The target is a pyridoxamine 5'-phosphate oxidase family protein from Hyphomicrobiales.

Target sequence: MLLNPELAGFITSPVMIIIGTRDDRNKPEIGRCVGSRVVPDTASVEVIISAWQWRRTVDNLLVNGQAAITFVRPSDYACYQVKGRARIRMATASDMDLSQAYIAAVTAALHEQGVLPAMSAVWLTNREAVVAQLSVETVSIKTPGQRAGTVLGVDHGFAAP

Starting minibinder: QINEEMIAYFFEYDVLYAKFSKKDRRILNRLMGLVLMTDDKKKQEKYFKKFKKKFDKLIKKLN

Every structure and binding outcome here is a computed prediction, not a measurement.

## Mutant 1

Problem: Binder Arg26, in helix 2, lies near the like-charged target Arg56. Is p.Arg26Ala predicted to weaken or strengthen the grip?

Solution: Weaken it, so the starting design remains the baseline. Alanine makes no lasting target contact. Removing the apparent repulsion does not help, and the contacts leave the loss unexplained.

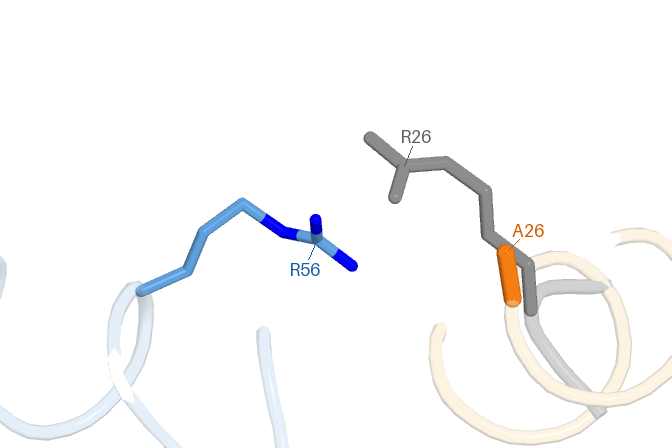
Binder p.Arg26Ala near target Arg56, with the old side chain gray, the new one orange and target residues blue. These views use one predicted model apiece and draw its polar contacts as dashes; the description keeps to bonds found in a majority of the models.

## Mutant 2

Problem: Evaluate the predicted effect on affinity of p.Arg26Pro, at the same binder position beside target Arg56.

Solution: Predicted affinity decreases, and the baseline stays. Proline also finds no stable contact. It may strain the helix, but alanine loses too, suggesting that arginine itself contributes something.

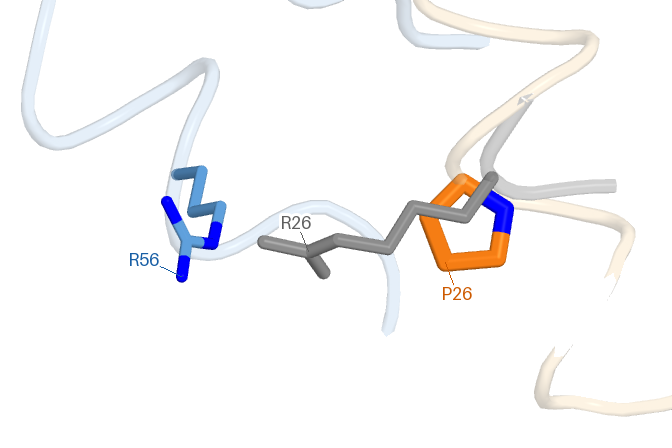
Binder p.Arg26Pro near target Arg56.

## Mutant 3

Problem: Binder loop residue Asp39 forms a salt bridge with target Lys83. Is p.Asp39Asn a predicted gain or loss for binding?

Solution: Seemingly a loss, and it is dropped. Asparagine hydrogen-bonds to Lys83, and binder Met37 adds contact with target Ala67. A neutral amide probably cannot replace the charge pairing.

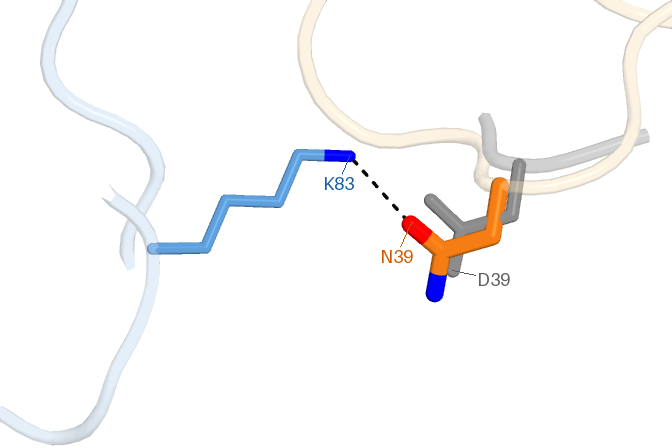
Binder p.Asp39Asn with target Lys83.

## Mutant 4

Problem: Binder Met37, in helix 2, rests against target Gly20, Thr21, Arg22 and Ala68. Does p.Met37Ala reduce predicted binding?

Solution: Yes, sharply; the baseline stands. Alanine loses those contacts and only grazes target Lys83. Its methyl group is presumably too short to cover these strands.

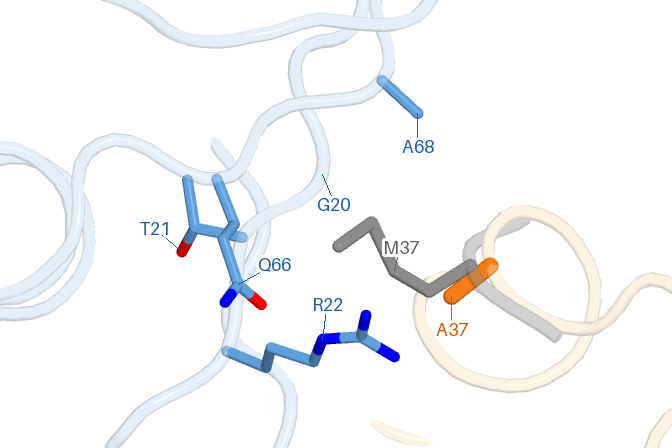
Binder p.Met37Ala with target Gly20, Thr21, Arg22 and Ala68.

## Mutant 5

Problem: Binder Phe11, in helix 1, contacts target Met16, Pro74, Tyr77 and Leu110, while binder Met37 covers the patch around target Gly20. Would p.Phe11Leu + p.Met37Tyr tighten or loosen the modelled grip?

Solution: Loosen it, so neither is kept. Leucine touches target Met16, Val72 and Tyr77. Tyrosine meets target Gly20, Arg22, Ala67 and Ala68, with a backbone hydrogen bond to Lys83. Either may fit less well; their effects cannot be separated.

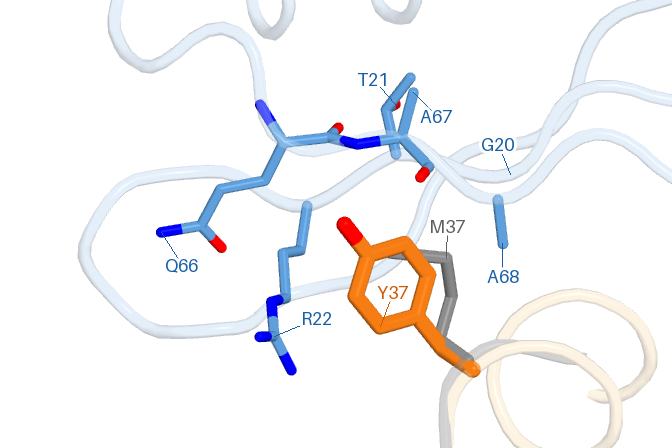
Binder p.Met37Tyr with target Gly20, Thr21, Arg22, Ala67 and Ala68.

## Mutant 6

Problem: Binder Arg25, in helix 2, just brushes target Val122. Claim: p.Arg25Glu is predicted to bind better than the baseline. Agree or disagree?

Solution: Disagree; it is predicted to bind worse and is discarded. Glutamate holds no contact. Binder Tyr17 gains target Trp54, but binder Asp14 loses its backbone hydrogen bond to target Trp123, and binder Arg30 leaves target Lys27. An acid may be unwelcome near target Glu29.

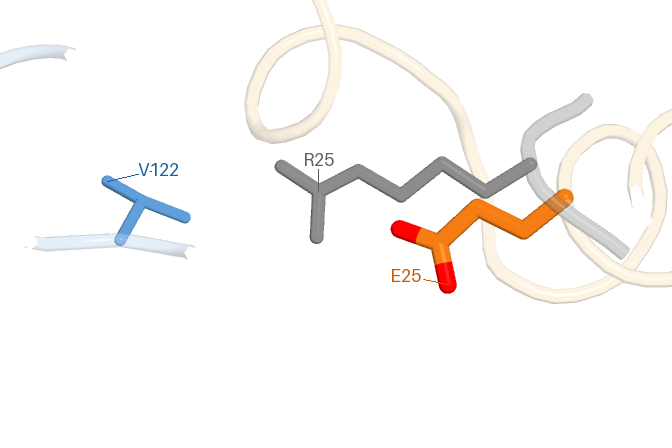
Binder p.Arg25Glu near target Val122.

## Mutant 7

Problem: Binder Phe11 sits among target Met16, Pro74, Tyr77 and Leu110. Should p.Phe11Pro weaken or strengthen the computed grip?

Solution: Weaken it greatly, leaving the baseline in place. The complex cannot be modelled reliably. Proline lacks the amide hydrogen a helix needs and probably distorts helix 1.

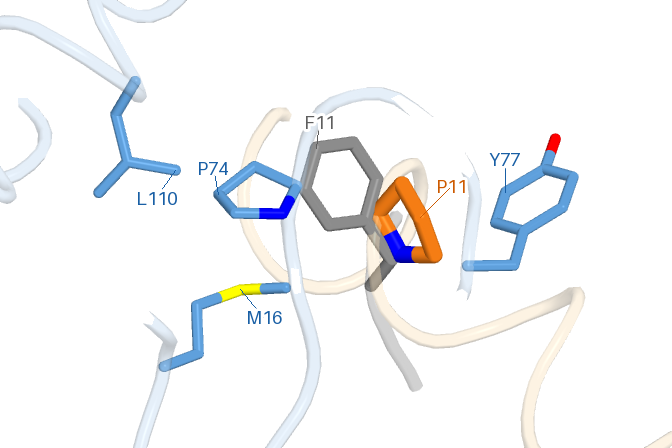
Binder p.Phe11Pro with target Met16, Pro74, Tyr77 and Leu110.

## Mutant 8

Problem: Binder Tyr17, in helix 1, lies against target Val122 and Trp123. Evaluate the effect of p.Tyr17Met on predicted affinity.

Solution: Predicted affinity falls steeply, and tyrosine stays. Methionine retains only Trp123, and binder Arg30 loses its packing against target Lys27. A broad aromatic ring likely covers this nonpolar surface better than a flexible chain.

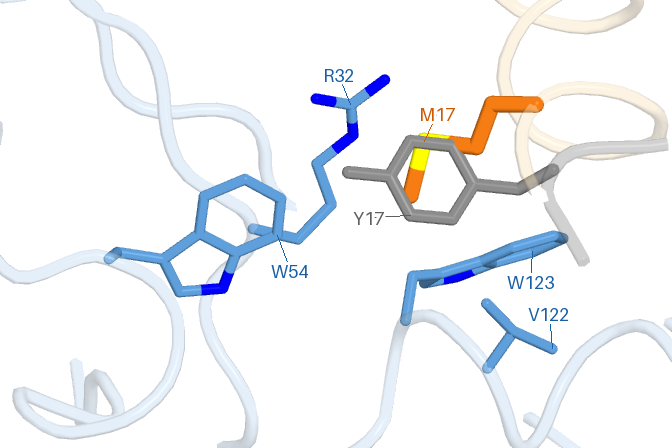
Binder p.Tyr17Met with target Trp54, Val122 and Trp123.

## Mutant 9

Problem: In binder helix 1, Phe11 occupies the patch around target Met16 and Tyr77. Binder Asp14 touches target Met16 and Trp123, forms a salt bridge with Arg32 and makes a backbone hydrogen bond to Trp123. Is p.Phe11Glu + p.Asp14Gly a predicted gain or loss?

Solution: Seemingly a large loss; both are dropped. Glutamate contacts target Met16, Val72 and Tyr77, while glycine keeps only the backbone bond. Burying a charge, loosening the helix or losing the salt bridge could each contribute.

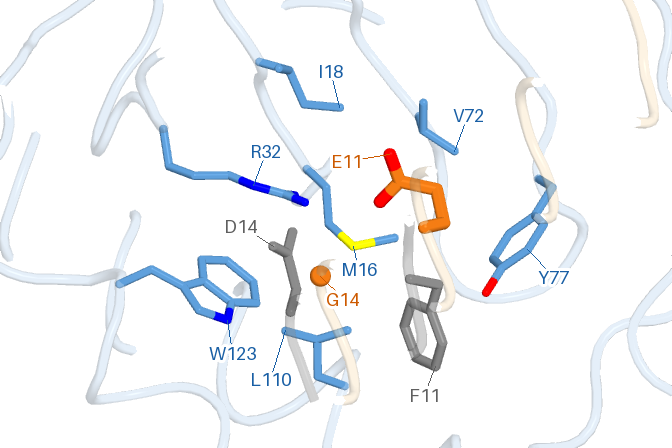
Binder p.Phe11Glu + p.Asp14Gly with target Met16, Arg32, Val72, Tyr77 and Trp123.

## Mutant 10

Problem: The binder's N-terminal Gln1 skims target Lys142 and Gly149, and binder Tyr17 contacts target Val122 and Trp123. Does p.Gln1Tyr + p.Tyr17Gln reduce predicted binding?

Solution: Yes, so the baseline is unchanged. Binder Tyr1 has no lasting contact and Gln17 keeps only target Trp123, although binder Leu36 gains target Ile18. Losing the ring at 17 is a plausible cause, as with methionine, but is not isolated here.

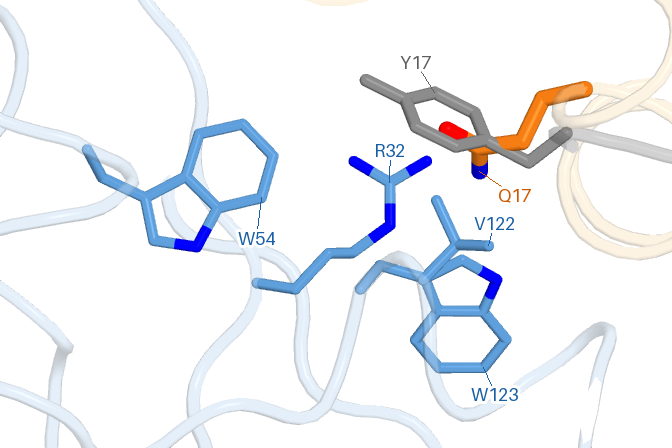
Binder p.Tyr17Gln with target Trp54, Val122 and Trp123.

## Mutant 11

Problem: Binder Arg25 makes only glancing contact with target Val122. Would p.Arg25Tyr tighten or loosen the predicted grip?

Solution: Tighten it, and this mutant becomes the baseline. Tyrosine only brushes target Ile30 and Trp54, so the benefit may be indirect. Binder Arg26 now forms a salt bridge with target Glu29 and leans on Arg56, and binder Asn29 hydrogen-bonds to the target Ile30 backbone. These gains apparently outweigh losing binder Asp14's backbone bond to target Trp123 and binder Ala18's packing against target Val122.

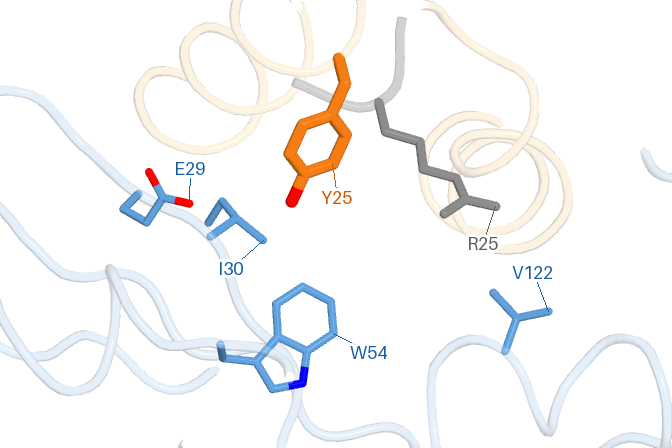
Binder p.Arg25Tyr with target Glu29, Ile30, Trp54 and Val122.

## Mutant 12

Problem: In the baseline, binder Glu4, early in helix 1, contacts target Tyr77. Claim: p.Glu4Arg is the better predicted binder. Agree or disagree?

Solution: Agree, and it joins p.Arg25Tyr in the baseline. Arginine keeps Tyr77, reaches target Pro144 and hydrogen-bonds to the target Asp76 backbone. Its length and hydrogen-bond donors likely allow contacts that glutamate cannot make.

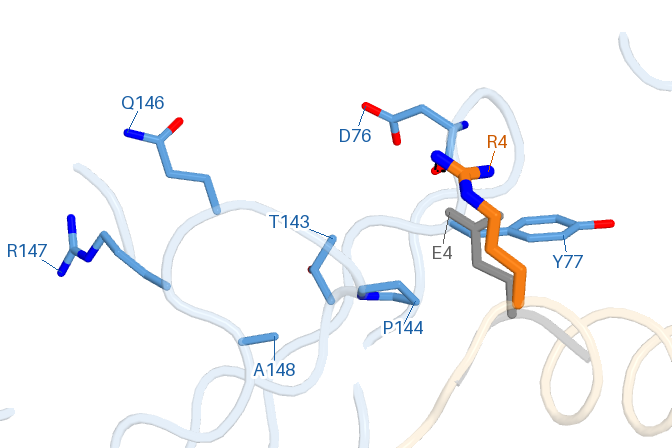
Binder p.Glu4Arg with target Asp76, Tyr77 and Pro144.

## Mutant 13

Problem: Binder Phe11 now contacts target Met16, while binder Asp14 pairs with target Arg32 and touches Trp123. Is p.Phe11Ile + p.Asp14Ala expected to weaken or strengthen the grip?

Solution: Strengthen it, and both are carried forward. Isoleucine contacts target Met16 and Tyr77; alanine keeps Trp123 without the salt bridge. Binder Tyr17 gains target Trp54 and a hydrogen bond to Gln53, and binder Leu36 gains target Ile18. Smaller nonpolar side chains may let helix 1 settle better, though neither change can be credited alone.

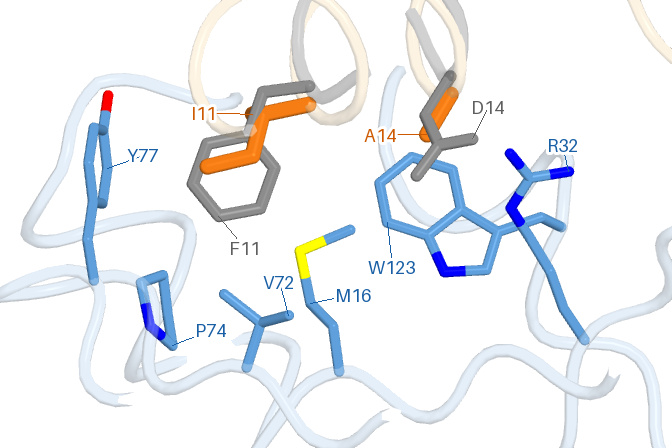
Binder p.Phe11Ile + p.Asp14Ala with target Met16, Arg32, Tyr77 and Trp123.

## Mutant 14

Problem: Binder Ile2, in the N-terminal loop, rests on target Lys142. Evaluate the predicted effect of p.Ile2Leu on affinity.

Solution: Predicted affinity decreases greatly, so isoleucine stays. Leucine still touches Lys142. Binder Ile7 and Ala18 gain target Cys79 and Val122 respectively, but binder Val15 loses target Met119 and Trp123. The altered branching may shift helix 1, though the local contacts do not explain so large a drop.

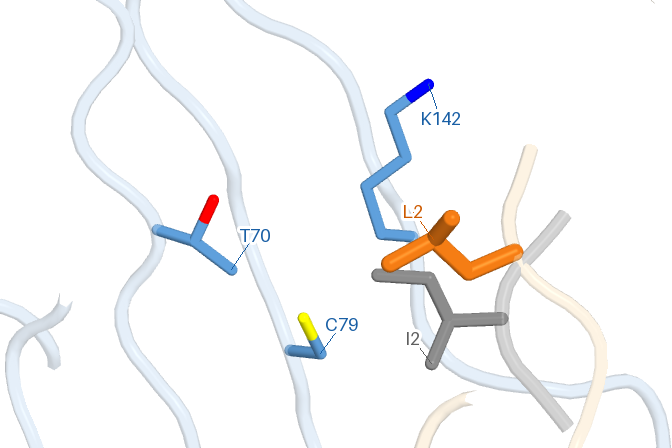
Binder p.Ile2Leu with target Thr70, Cys79 and Lys142.

## Mutant 15

Problem: In binder helix 2, Asn29 touches target Ile30 and hydrogen-bonds to its backbone, while binder Gly33 grazes target Pro28 and Ile30. Is p.Asn29Asp + p.Gly33Ala a predicted gain or loss?

Solution: Seemingly a heavy loss; neither is kept. Aspartate still touches Ile30 but loses the bond, and alanine presses against Pro28 and Ile30. Binder Val15 loses target Met119 and Trp123, and binder Tyr17 loses its bond to target Gln53. The missing amide donor, crowding by the added methyl, or both may be responsible.

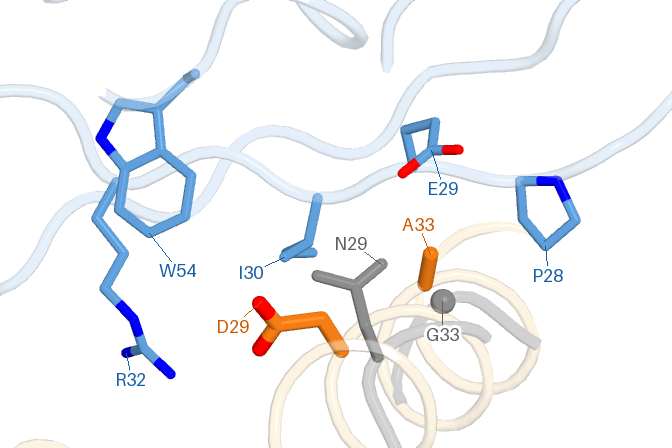
Binder p.Asn29Asp + p.Gly33Ala with target Pro28, Glu29 and Ile30.

## Mutant 16

Problem: Binder Tyr17 hydrogen-bonds to target Gln53 and contacts Trp54, Val122 and Trp123; binder Met37 covers target Gly20, Thr21 and Arg22. Does p.Tyr17Arg + p.Met37Asn reduce predicted binding?

Solution: Yes, severely, and the baseline stands. No dependable binding arrangement emerges. Placing polar groups at two packing sites probably undermines both helices' contacts, though each change's share is unknown.

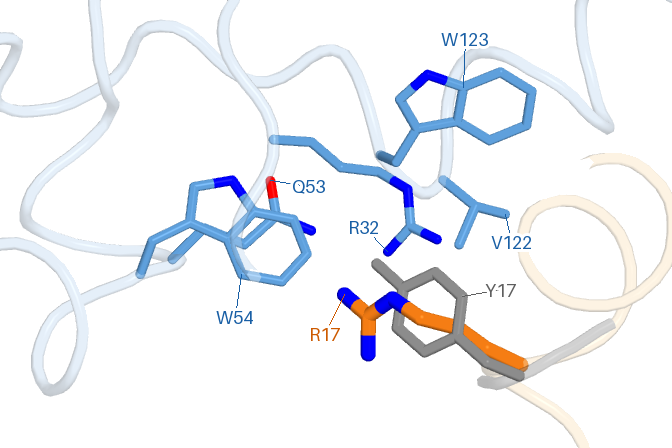
Binder p.Tyr17Arg, laid onto the baseline's pose, with target Gln53, Trp54, Val122 and Trp123.

## Mutant 17

Problem: Binder Gln1 brushes target Lys142, and binder Ala18, in helix 1, brushes target Val122. Would p.Gln1Thr + p.Ala18Asp tighten or loosen the modelled grip?

Solution: Loosen it considerably; both are dropped. Threonine skims target Lys142 and Pro144, while aspartate sits against Val122. Binder Phe10 and Ala14 gain target Arg32, but binder Ala8 loses target Tyr77, and binder Tyr17 loses target Trp123 and its Gln53 hydrogen bond. A charge against valine is the likelier cause, though it is not tested alone.

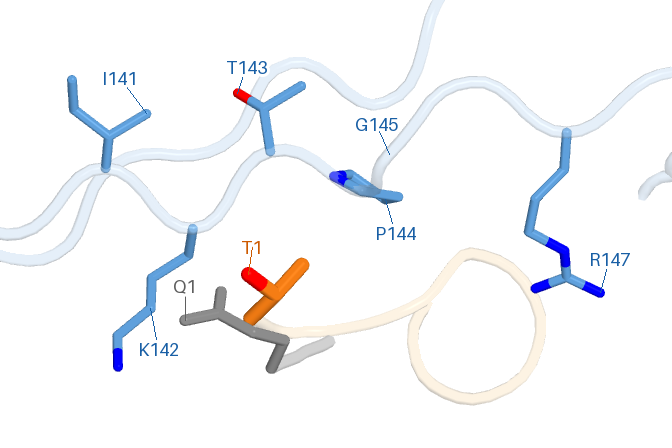
Binder p.Gln1Thr with target Lys142 and Pro144.

## Mutant 18

Problem: Binder Val15, in helix 1, nestles among target Val115, Met119 and Trp123. Claim: p.Val15Ala is predicted to outperform the baseline. Agree or disagree?

Solution: Disagree; it is predicted to bind far worse and is discarded. Alanine keeps only Val115. Binder Ala14, Ala18 and Lys19 gain contacts, but binder Tyr17 and Asn29 lose their hydrogen bonds to the target. Valine's branches probably fill space that alanine leaves empty.

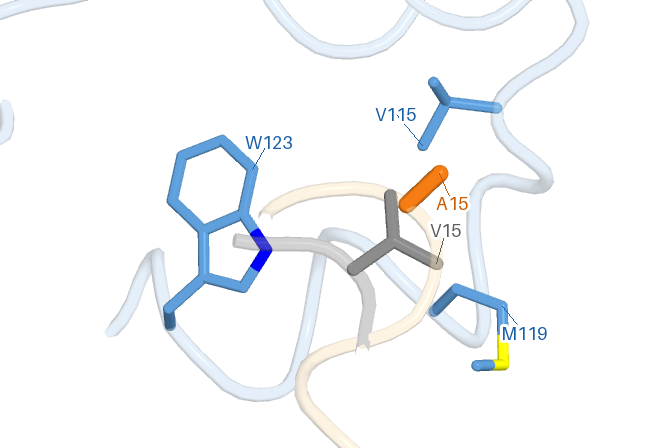
Binder p.Val15Ala with target Val115, Met119 and Trp123.

## What the target wants

The best design is mutant 13, carrying p.Glu4Arg + p.Phe11Ile + p.Asp14Ala + p.Arg25Tyr. It has a confidently modelled interface and is predicted to bind far better than the start.

Final sequence: QINREMIAYFIEYAVLYAKFSKKDYRILNRLMGLVLMTDDKKKQEKYFKKFKKKFDKLIKKLN

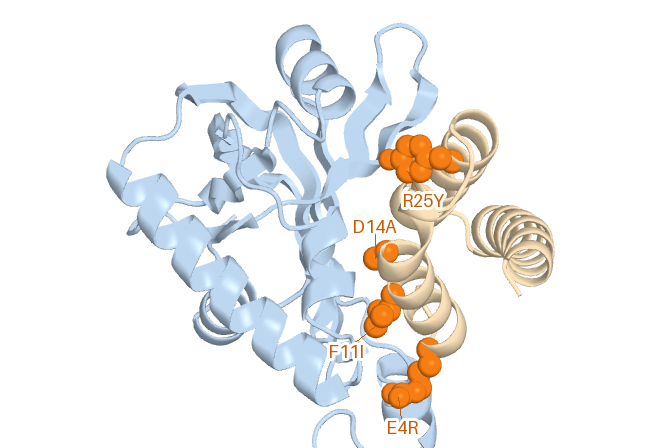
The final complex, with the target pale blue, the binder pale orange and side chains that differ from the start as orange spheres.

Along binder helix 1, the predictions favor arginine at 4 reaching target Asp76 and Pro144, and the nonpolar pair Ile11 and Ala14 against target Met16, Tyr77 and Trp123. They also favor branched Val15 by target Met119 and aromatic Tyr17 between target Trp54 and Trp123.

Along binder helix 2, they favor Tyr25, arginine at 26 near target Glu29, Asn29 with Gly33 beside target Ile30, and long, nonpolar Met37 over target Gly20 to Arg22. In the binder's loops, they favor Ile2 at target Lys142 and an acid at 39 for target Lys83.

The predictions disfavor proline in the helices, shortening binder Val15 or Met37, removing the ring at 17 and placing an acid at 25. Acids at binder positions 11, 18 and 29 also look risky, though each is tested only alongside another change.